Designing a minibinder against a Granulicatella DUF1934 protein

The target is a DUF1934 domain-containing protein from Granulicatella.

Target sequence: MIRVHTKIIQAGETLQTELEAKIESIEWKVENEQLALSYQEKETQTKVDLLVSNGEIQLFRKGEVASQLLFQHQKKTKGRYQLAQGQEILFEIKTKNVEVSSDWKKISFEYQLSQLGENLGEFTVNMEILKENIVQ

Starting binder: EILKALLEFMKRLPKPDPHNYILLALLVNIAKKNGEGYEEAKKIFEESRRRLKEEYRRKRRRRR

Structure prediction before any mutation:
Amino acid sequence: MIRVHTKIIQAGETLQTELEAKIESIEWKVENEQLALSYQEKETQTKVDLLVSNGEIQLFRKGEVASQLLFQHQKKTKGRYQLAQGQEILFEIKTKNVEVSSDWKKISFEYQLSQLGENLGEFTVNMEILKENIVQ
Amino acid sequence: EILKALLEFMKRLPKPDPHNYILLALLVNIAKKNGEGYEEAKKIFEESRRRLKEEYRRKRRRRR
Repeated sequence: MIRVHTKIIQAGETLQTELEAKIESIEWKVENEQLALSYQEKETQTKVDLLVSNGEIQLFRKGEVASQLLFQHQKKTKGRYQLAQGQEILFEIKTKNVEVSSDWKKISFEYQLSQLGENLGEFTVNMEILKENIVQ
Repeated sequence: EILKALLEFMKRLPKPDPHNYILLALLVNIAKKNGEGYEEAKKIFEESRRRLKEEYRRKRRRRR
């Protein structure tokens, strides 16, 4: 099981969302020192793949809209959404922090989203892996 | 155009989530910069925000 909590701050409003999903796969990649995991968001029928390392998270979503997001501790990266007709929407991600607990069961990151010079919101994501034994 | 494709997609979304919220924020920004569809995009965005608040409250009530 994975629990994902997202806090969104935009235009003076604070929003929170939370989901729980079954982990479909979880693997420690010795070659890259990365935790690879996948789960499905049942409510949206979206498959999510994560590659987690110290200071970096790669997030891939596949569903009606595909996304490829890269979060790097204290760095700016590009984000991409791809619509069903092949259209791409690009935006900028400024990641404030990426933190991973020593047992790799708690993953936290904060970022700011912007596009065309406009700040579109600030996001805080906390992920917790539940009822899984840590594999090395 | 990207704006039309986004507007049609966002009108069909029945369930809020953080990624759809990001898409709506992008949609509103694109519509604002292009000067077309801004009012419609803004309405969809505000409805999605309302649904996110309701969904979170509902999940909190189911937890003890």

Every structure and binding outcome here is a computed prediction, and none is measured.

What happens if the starting binder takes P18N, A25F, I30V and E55Y together? The calculation disfavors this mutant. In the parent, binder Pro18 rests against the target's Thr6 and Thr17, and binder Ile30 against its Ile89. The mutant cannot be placed reliably on the target, so we cannot trace the loss to any one substitution.

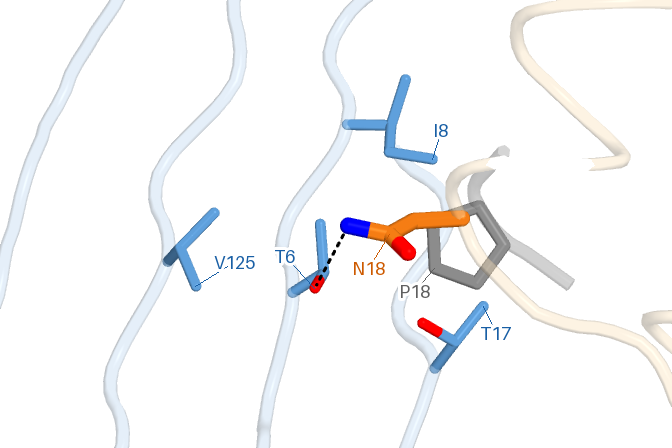
P18N is shown with target Thr6, Ile8, Thr17 and Val125, with the old side chain gray, the new one orange and target residues blue. In every panel, a dashed line is a polar contact in that particular model; the discussion ignores those that don't recur across predictions.

What about P16G, in the loop before the binder's second helix? It is predicted to strengthen binding, and this mutant becomes the parent. Gly16 only grazes target Thr17, but binder Pro14 and Asp17 now reach target Thr44, and binder Arg49 forms a salt bridge with target Glu13. Replacing rigid proline with flexible glycine may let the loop settle differently.

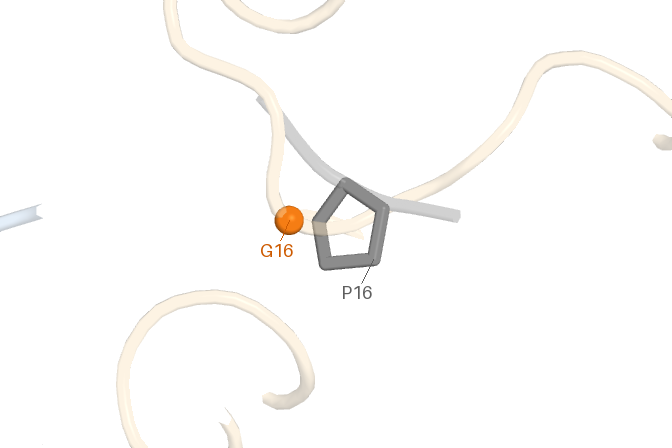
P16G is shown, with no target residue near enough to draw.

How does the pair K15Y and I30M fare? Predicted binding weakens. In the binder's loop, Tyr15 merely brushes target Glu43. On the second helix, Met30 keeps the old isoleucine's contact with target Ile89 but loses target Gln115.

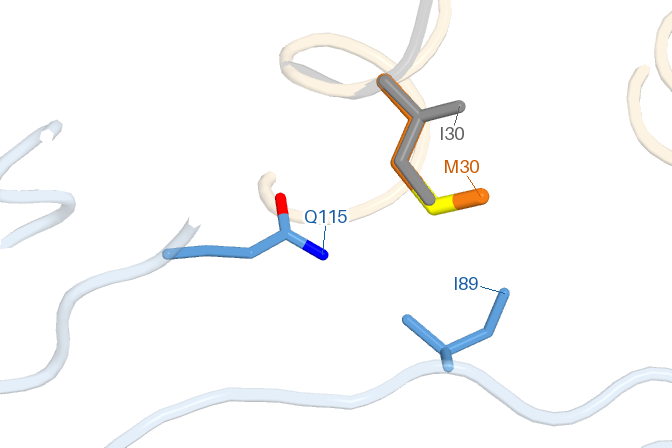
I30M is shown with target Ile89 and Gln115.

And K15Y alone? This too is disfavored, so the previous loss need not come from I30M. Neither lysine nor tyrosine holds a steady contact with the target here, which leaves the result unexplained.

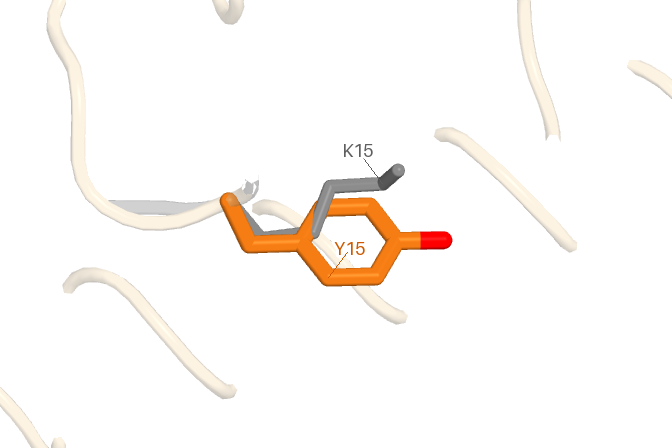
K15Y is shown, with no target residue within drawing range.

Suppose we combine E1S, D17N, P18A and K33H? The calculation favors the set, and all four carry forward. Binder Asp17 has a salt bridge with target Arg61 but also lies near the like-charged target Glu41. Neutral Asn17 gives up the bridge and hydrogen-bonds to Glu41, plausibly turning a repulsion into an attraction. Binder Ala18 keeps target Thr6, and Ser1 makes no lasting contact. Binder His33 stays against target Leu116 and Glu118, while the salt bridge to Glu118 passes to binder Lys32. No single substitution can claim the gain.

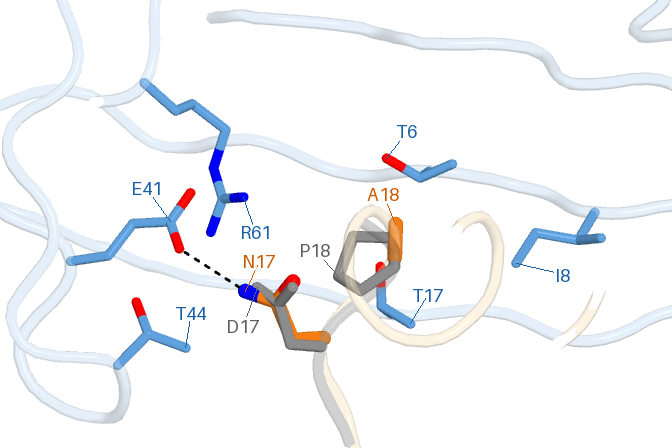
D17N and P18A are shown with target Thr6, Ile8, Thr17, Glu41, Thr44 and Arg61.

What does F45T do on the binder's third helix? It is predicted to weaken binding. The phenylalanine leans on target Gln10, whereas the small, polar threonine makes no steady contact. Binder Tyr21 also loses target Phe123, so a larger nonpolar side chain may help support this region.

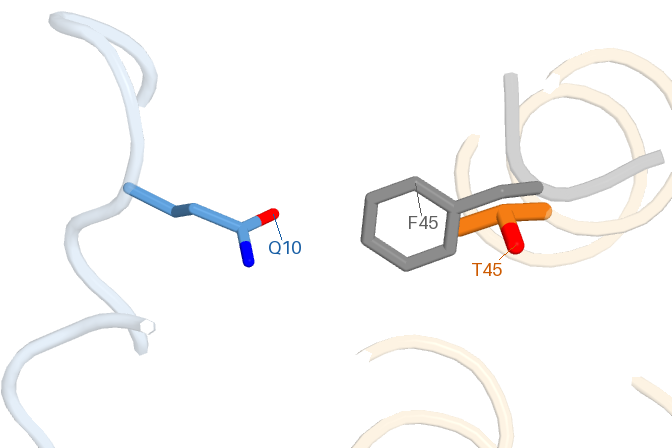
F45T is shown with target Gln10.

What follows from I22E with A25L, both on the second helix? Predicted binding is about unchanged, and the parent stays. Binder Glu22 retains the isoleucine's contacts with target Tyr81, Leu113 and Phe123, and adds hydrogen bonds to target Tyr81 and Tyr111. Binder Leu25 reaches target Gln10 and Leu120, while binder Leu26 loses Leu120. The gains may be offset by that loss, or by the cost of taking a charge out of water.

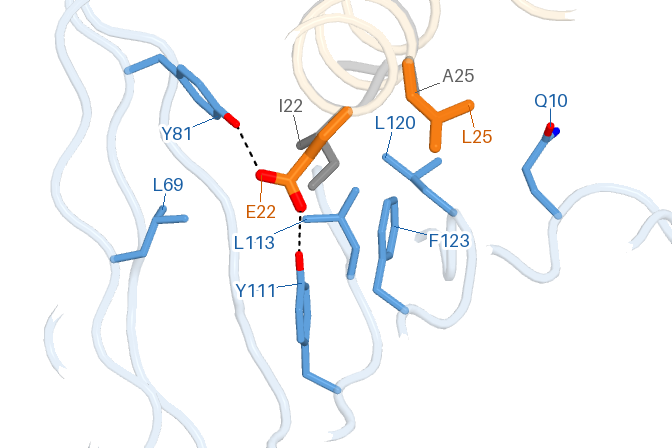
I22E and A25L are shown with target Gln10, Leu69, Tyr81, Tyr111, Leu113, Leu120 and Phe123.

How about L26H, one turn beyond binder position 22? The mutant is disfavored. The leucine sits among the target's Tyr81, Ile89, Phe91, Gln115 and Leu120. Histidine keeps these neighbors and adds a hydrogen bond to Gln115, but that bond probably cannot repay the burial of a polar ring in such greasy surroundings.

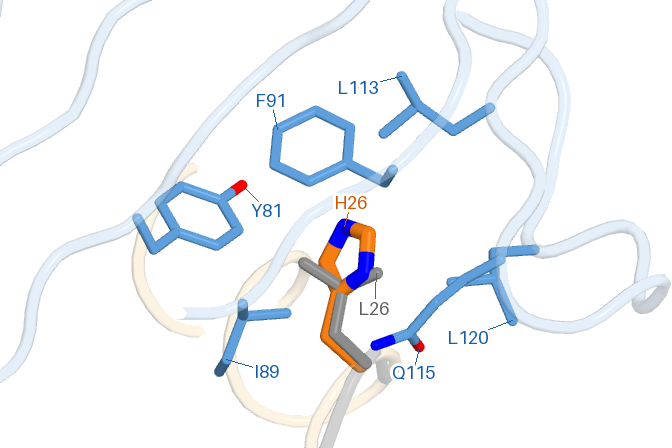
L26H is shown with target Tyr81, Ile89, Phe91, Leu113, Gln115 and Leu120.

What if I22E is paired with F45L? This combination is predicted to strengthen binding and becomes the parent. Binder Glu22 again hydrogen-bonds to target Tyr81 and Tyr111, whose hydroxyls are natural partners for a carboxylate. Binder Leu45 only skims target Gln10, but binder Tyr21 now lies against that residue, and binder Leu23 gains target Ile89. Since I22E with A25L gives no predicted gain, the credit here belongs to the pair.

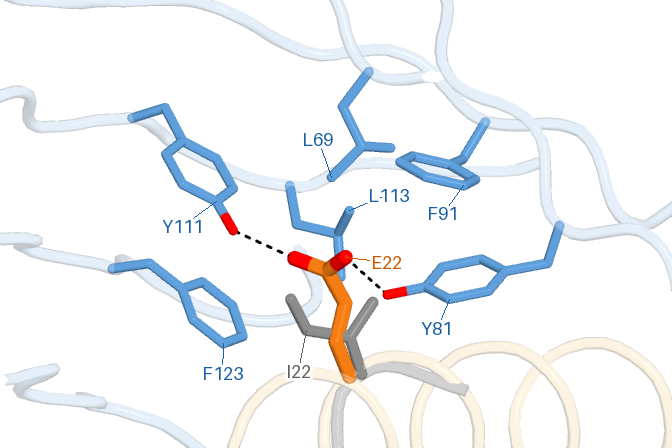
I22E is shown with target Leu69, Tyr81, Phe91, Tyr111, Leu113 and Phe123.

Where do N20K and K32N take us? The calculation strongly disfavors them. Binder Asn20 lightly touches target Thr44 and Arg61, binder Lys32 forms a salt bridge with target Glu118, and neither replacement holds a contact. Binder His19 also loses its backbone hydrogen bond to target Tyr81, though it bonds to that residue another way. The missing bridge and a new positive charge near Arg61 could both contribute.

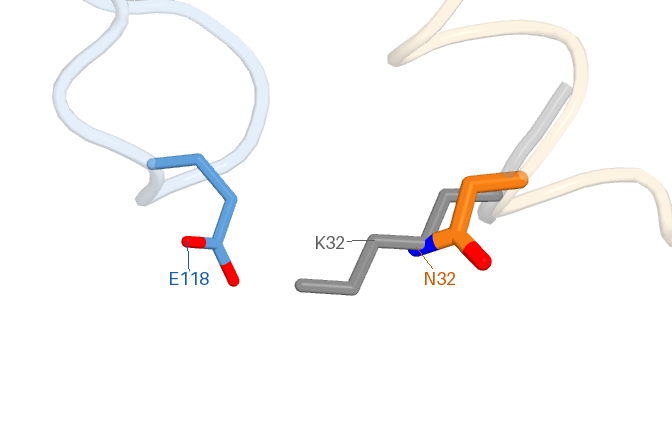
K32N is shown with target Glu118.

What of R49N and R63K, on the third helix? Together they are predicted to weaken binding. Binder Arg49 hydrogen-bonds to target Gln10 and lies along target Glu13 and Leu15; the shorter asparagine bonds to Glu13 and no longer reaches Gln10. Binder Lys63 preserves the salt bridge to target Glu18 but sits near the positive target Arg3. Either lost reach or repulsion could matter.

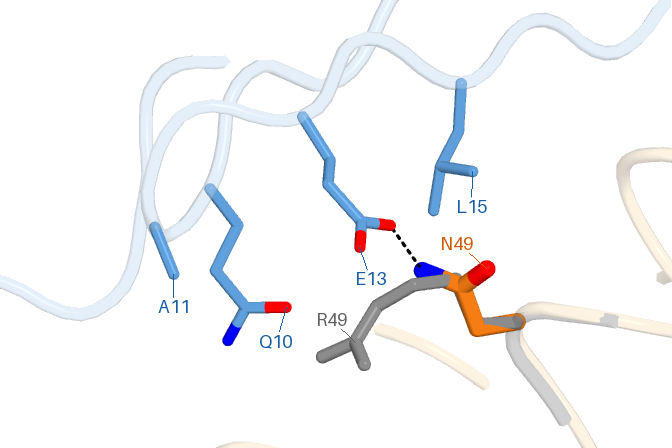
R49N is shown with target Gln10, Ala11, Glu13 and Leu15.

How does a mutant with F9A, H19A, E22Q and E55A compare? It is disfavored. On the binder's first helix, Ala9 largely abandons the phenylalanine's contacts with target Val65 and Leu83, and Arg12 loses its bridge to target Glu64. Binder Ala19 loses target Leu59. Binder Gln22 still bonds to both target tyrosines, and Ala55 removes a charge near target Glu43, so lost packing seems the likelier cause.

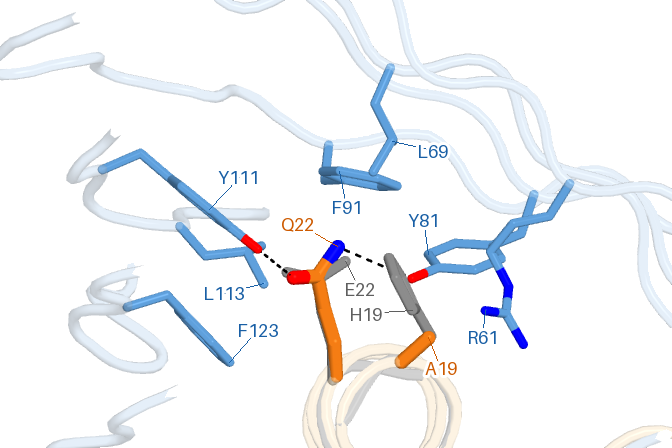
E22Q and H19A are shown with target Arg61, Leu69, Tyr81, Phe91, Tyr111, Leu113 and Phe123.

And if F9A and H19A come with N20D and Y21F? Binding is again predicted to weaken. The alanines give up packing much as before, and binder Asp20 only brushes target Thr44. Binder Phe21 keeps the ring contacts with target Ile8, Gln10 and Leu15 but has no hydroxyl to bond to Gln10. Binder Asn17 also loses target Glu41. The shared alanines are suspects, though neither is tested alone.

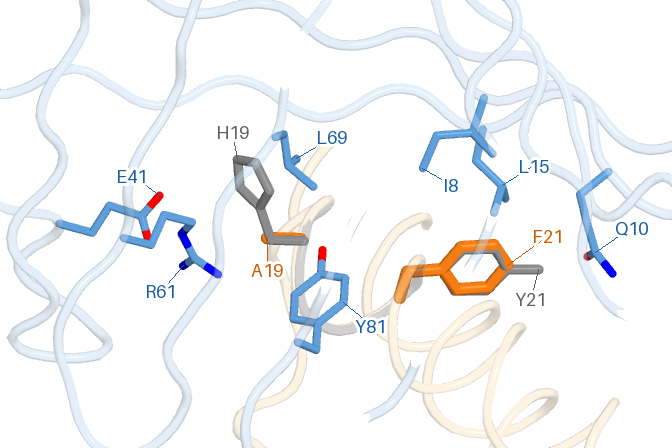
Y21F and H19A are shown with target Ile8, Gln10, Leu15, Glu41, Arg61, Leu69 and Tyr81.

What comes of L23V with L26Q? The calculation disfavors the pair. Binder Leu23 spans target Val65, Tyr81, Leu83 and Ile89, and the shorter valine misses Leu83 and Ile89. Binder Gln26, like the earlier histidine, hydrogen-bonds to target Gln115, again suggesting that this bond is a poor trade for leucine's nonpolar surface.

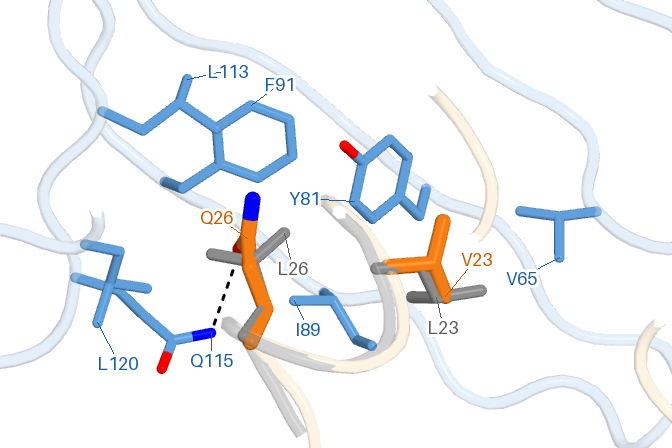
L26Q and L23V are shown with target Val65, Tyr81, Ile89, Phe91, Leu113, Gln115 and Leu120.

Now take R12Y, G16H, Y21M and L23V: what is the result? Predicted binding weakens sharply. Binder Tyr12 cannot make the salt bridge to target Glu64, and His16 finds no steady partner. Binder Met21 retains only target Ile8, and binder Val23 only target Tyr81. Losses across so much of the interface probably add up.

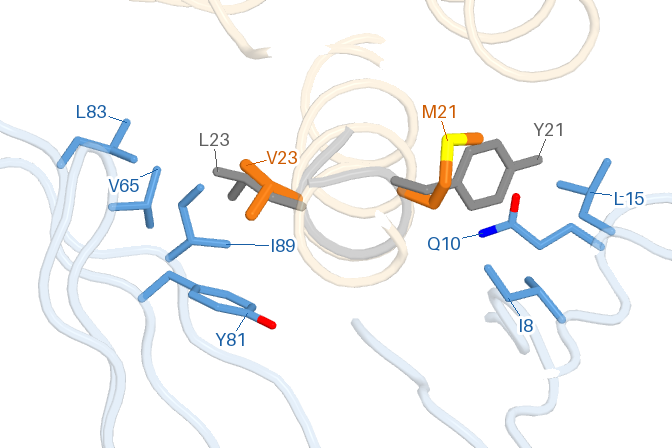
L23V and Y21M are shown with target Ile8, Gln10, Leu15, Val65, Tyr81, Leu83 and Ile89.

What do N20G, L23I, I30L and Y56F do together? This mutant is disfavored. Binder Gly20 makes no steady contact, Ile23 loses target Leu83 and Ile89, and Leu30 also loses Ile89. Binder Phe56 lacks the tyrosine's hydrogen bond to target Gln16 and slips off target Thr17. Leucine and isoleucine differ only in branching, so shape may matter, although the other substitutions cloud that inference.

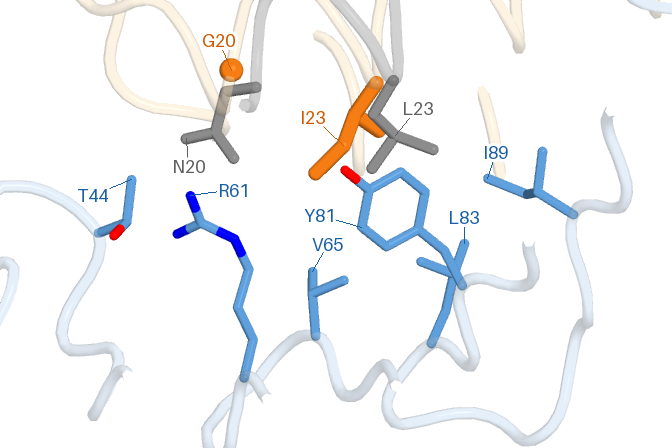
L23I and N20G are shown with target Thr44, Arg61, Val65, Tyr81, Leu83 and Ile89.

What about A25L by itself? The calculation is about indifferent, and the parent stays. Binder Ala25 just grazes target Leu120, whereas leucine reaches target Gln10, Leu113 and Phe123. There is room for the larger side chain, but added contact need not mean stronger predicted binding.

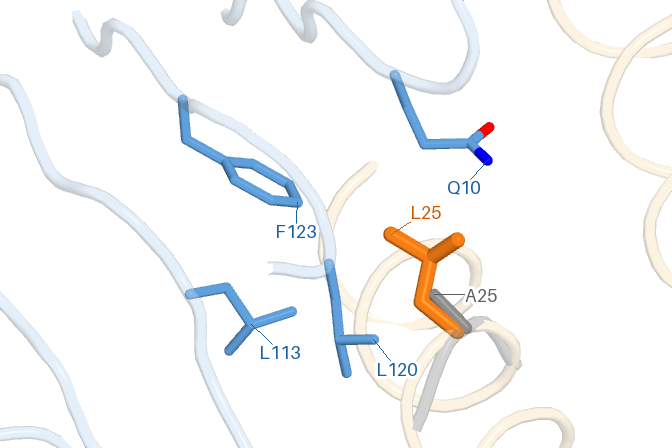
A25L is shown with target Gln10, Leu113, Leu120 and Phe123.

The best design carries E1S, P16G, D17N, P18A, I22E, K33H and F45L. The calculation favors it by a wide margin over the start and models its interface confidently.

Final binder: SILKALLEFMKRLPKGNAHNYELLALLVNIAKHNGEGYEEAKKILEESRRRLKEEYRRKRRRRR

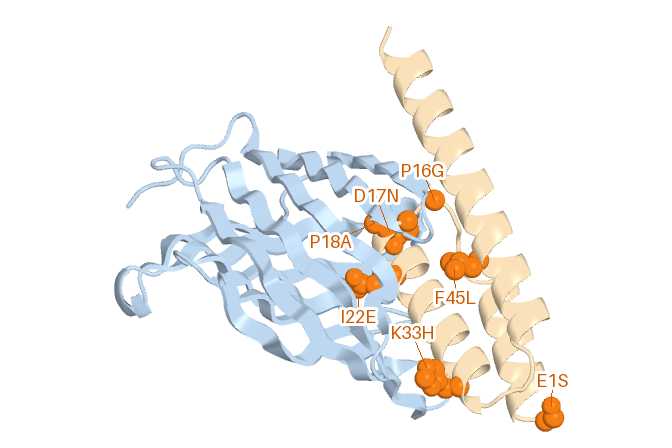
The final complex has the target in pale blue, the binder in pale orange and the side chains that differ from the start as orange spheres.

So what does this target want from a binder? The predictions favor a second helix that lays Leu23, Leu26 and Ile30 across the target's nonpolar patch around Tyr81, Leu83, Ile89 and Phe91. Beside them, binder Tyr21 offers a ring and a hydroxyl to target Gln10, and Glu22, favored together with Leu45, bonds to target Tyr81 and Tyr111. The preferred binder loop has glycine at 16 and, as part of a group of substitutions, neutral Asn17 facing target Glu41.

Around this center, the favored design keeps binder Phe9 against target Val65 and Leu83, His19 against target Leu59, Arg49 reaching target Gln10, and Tyr56 bonded to target Gln16. Binder Arg12 and Lys32 supply positive charges for target Glu64 and Glu118. Most of these preferences come from mutants with several substitutions and remain tentative, as does the case against valine or isoleucine at binder position 23. The clearest things to avoid, by these predictions, are a polar side chain at binder position 26, threonine at 45 and tyrosine at 15.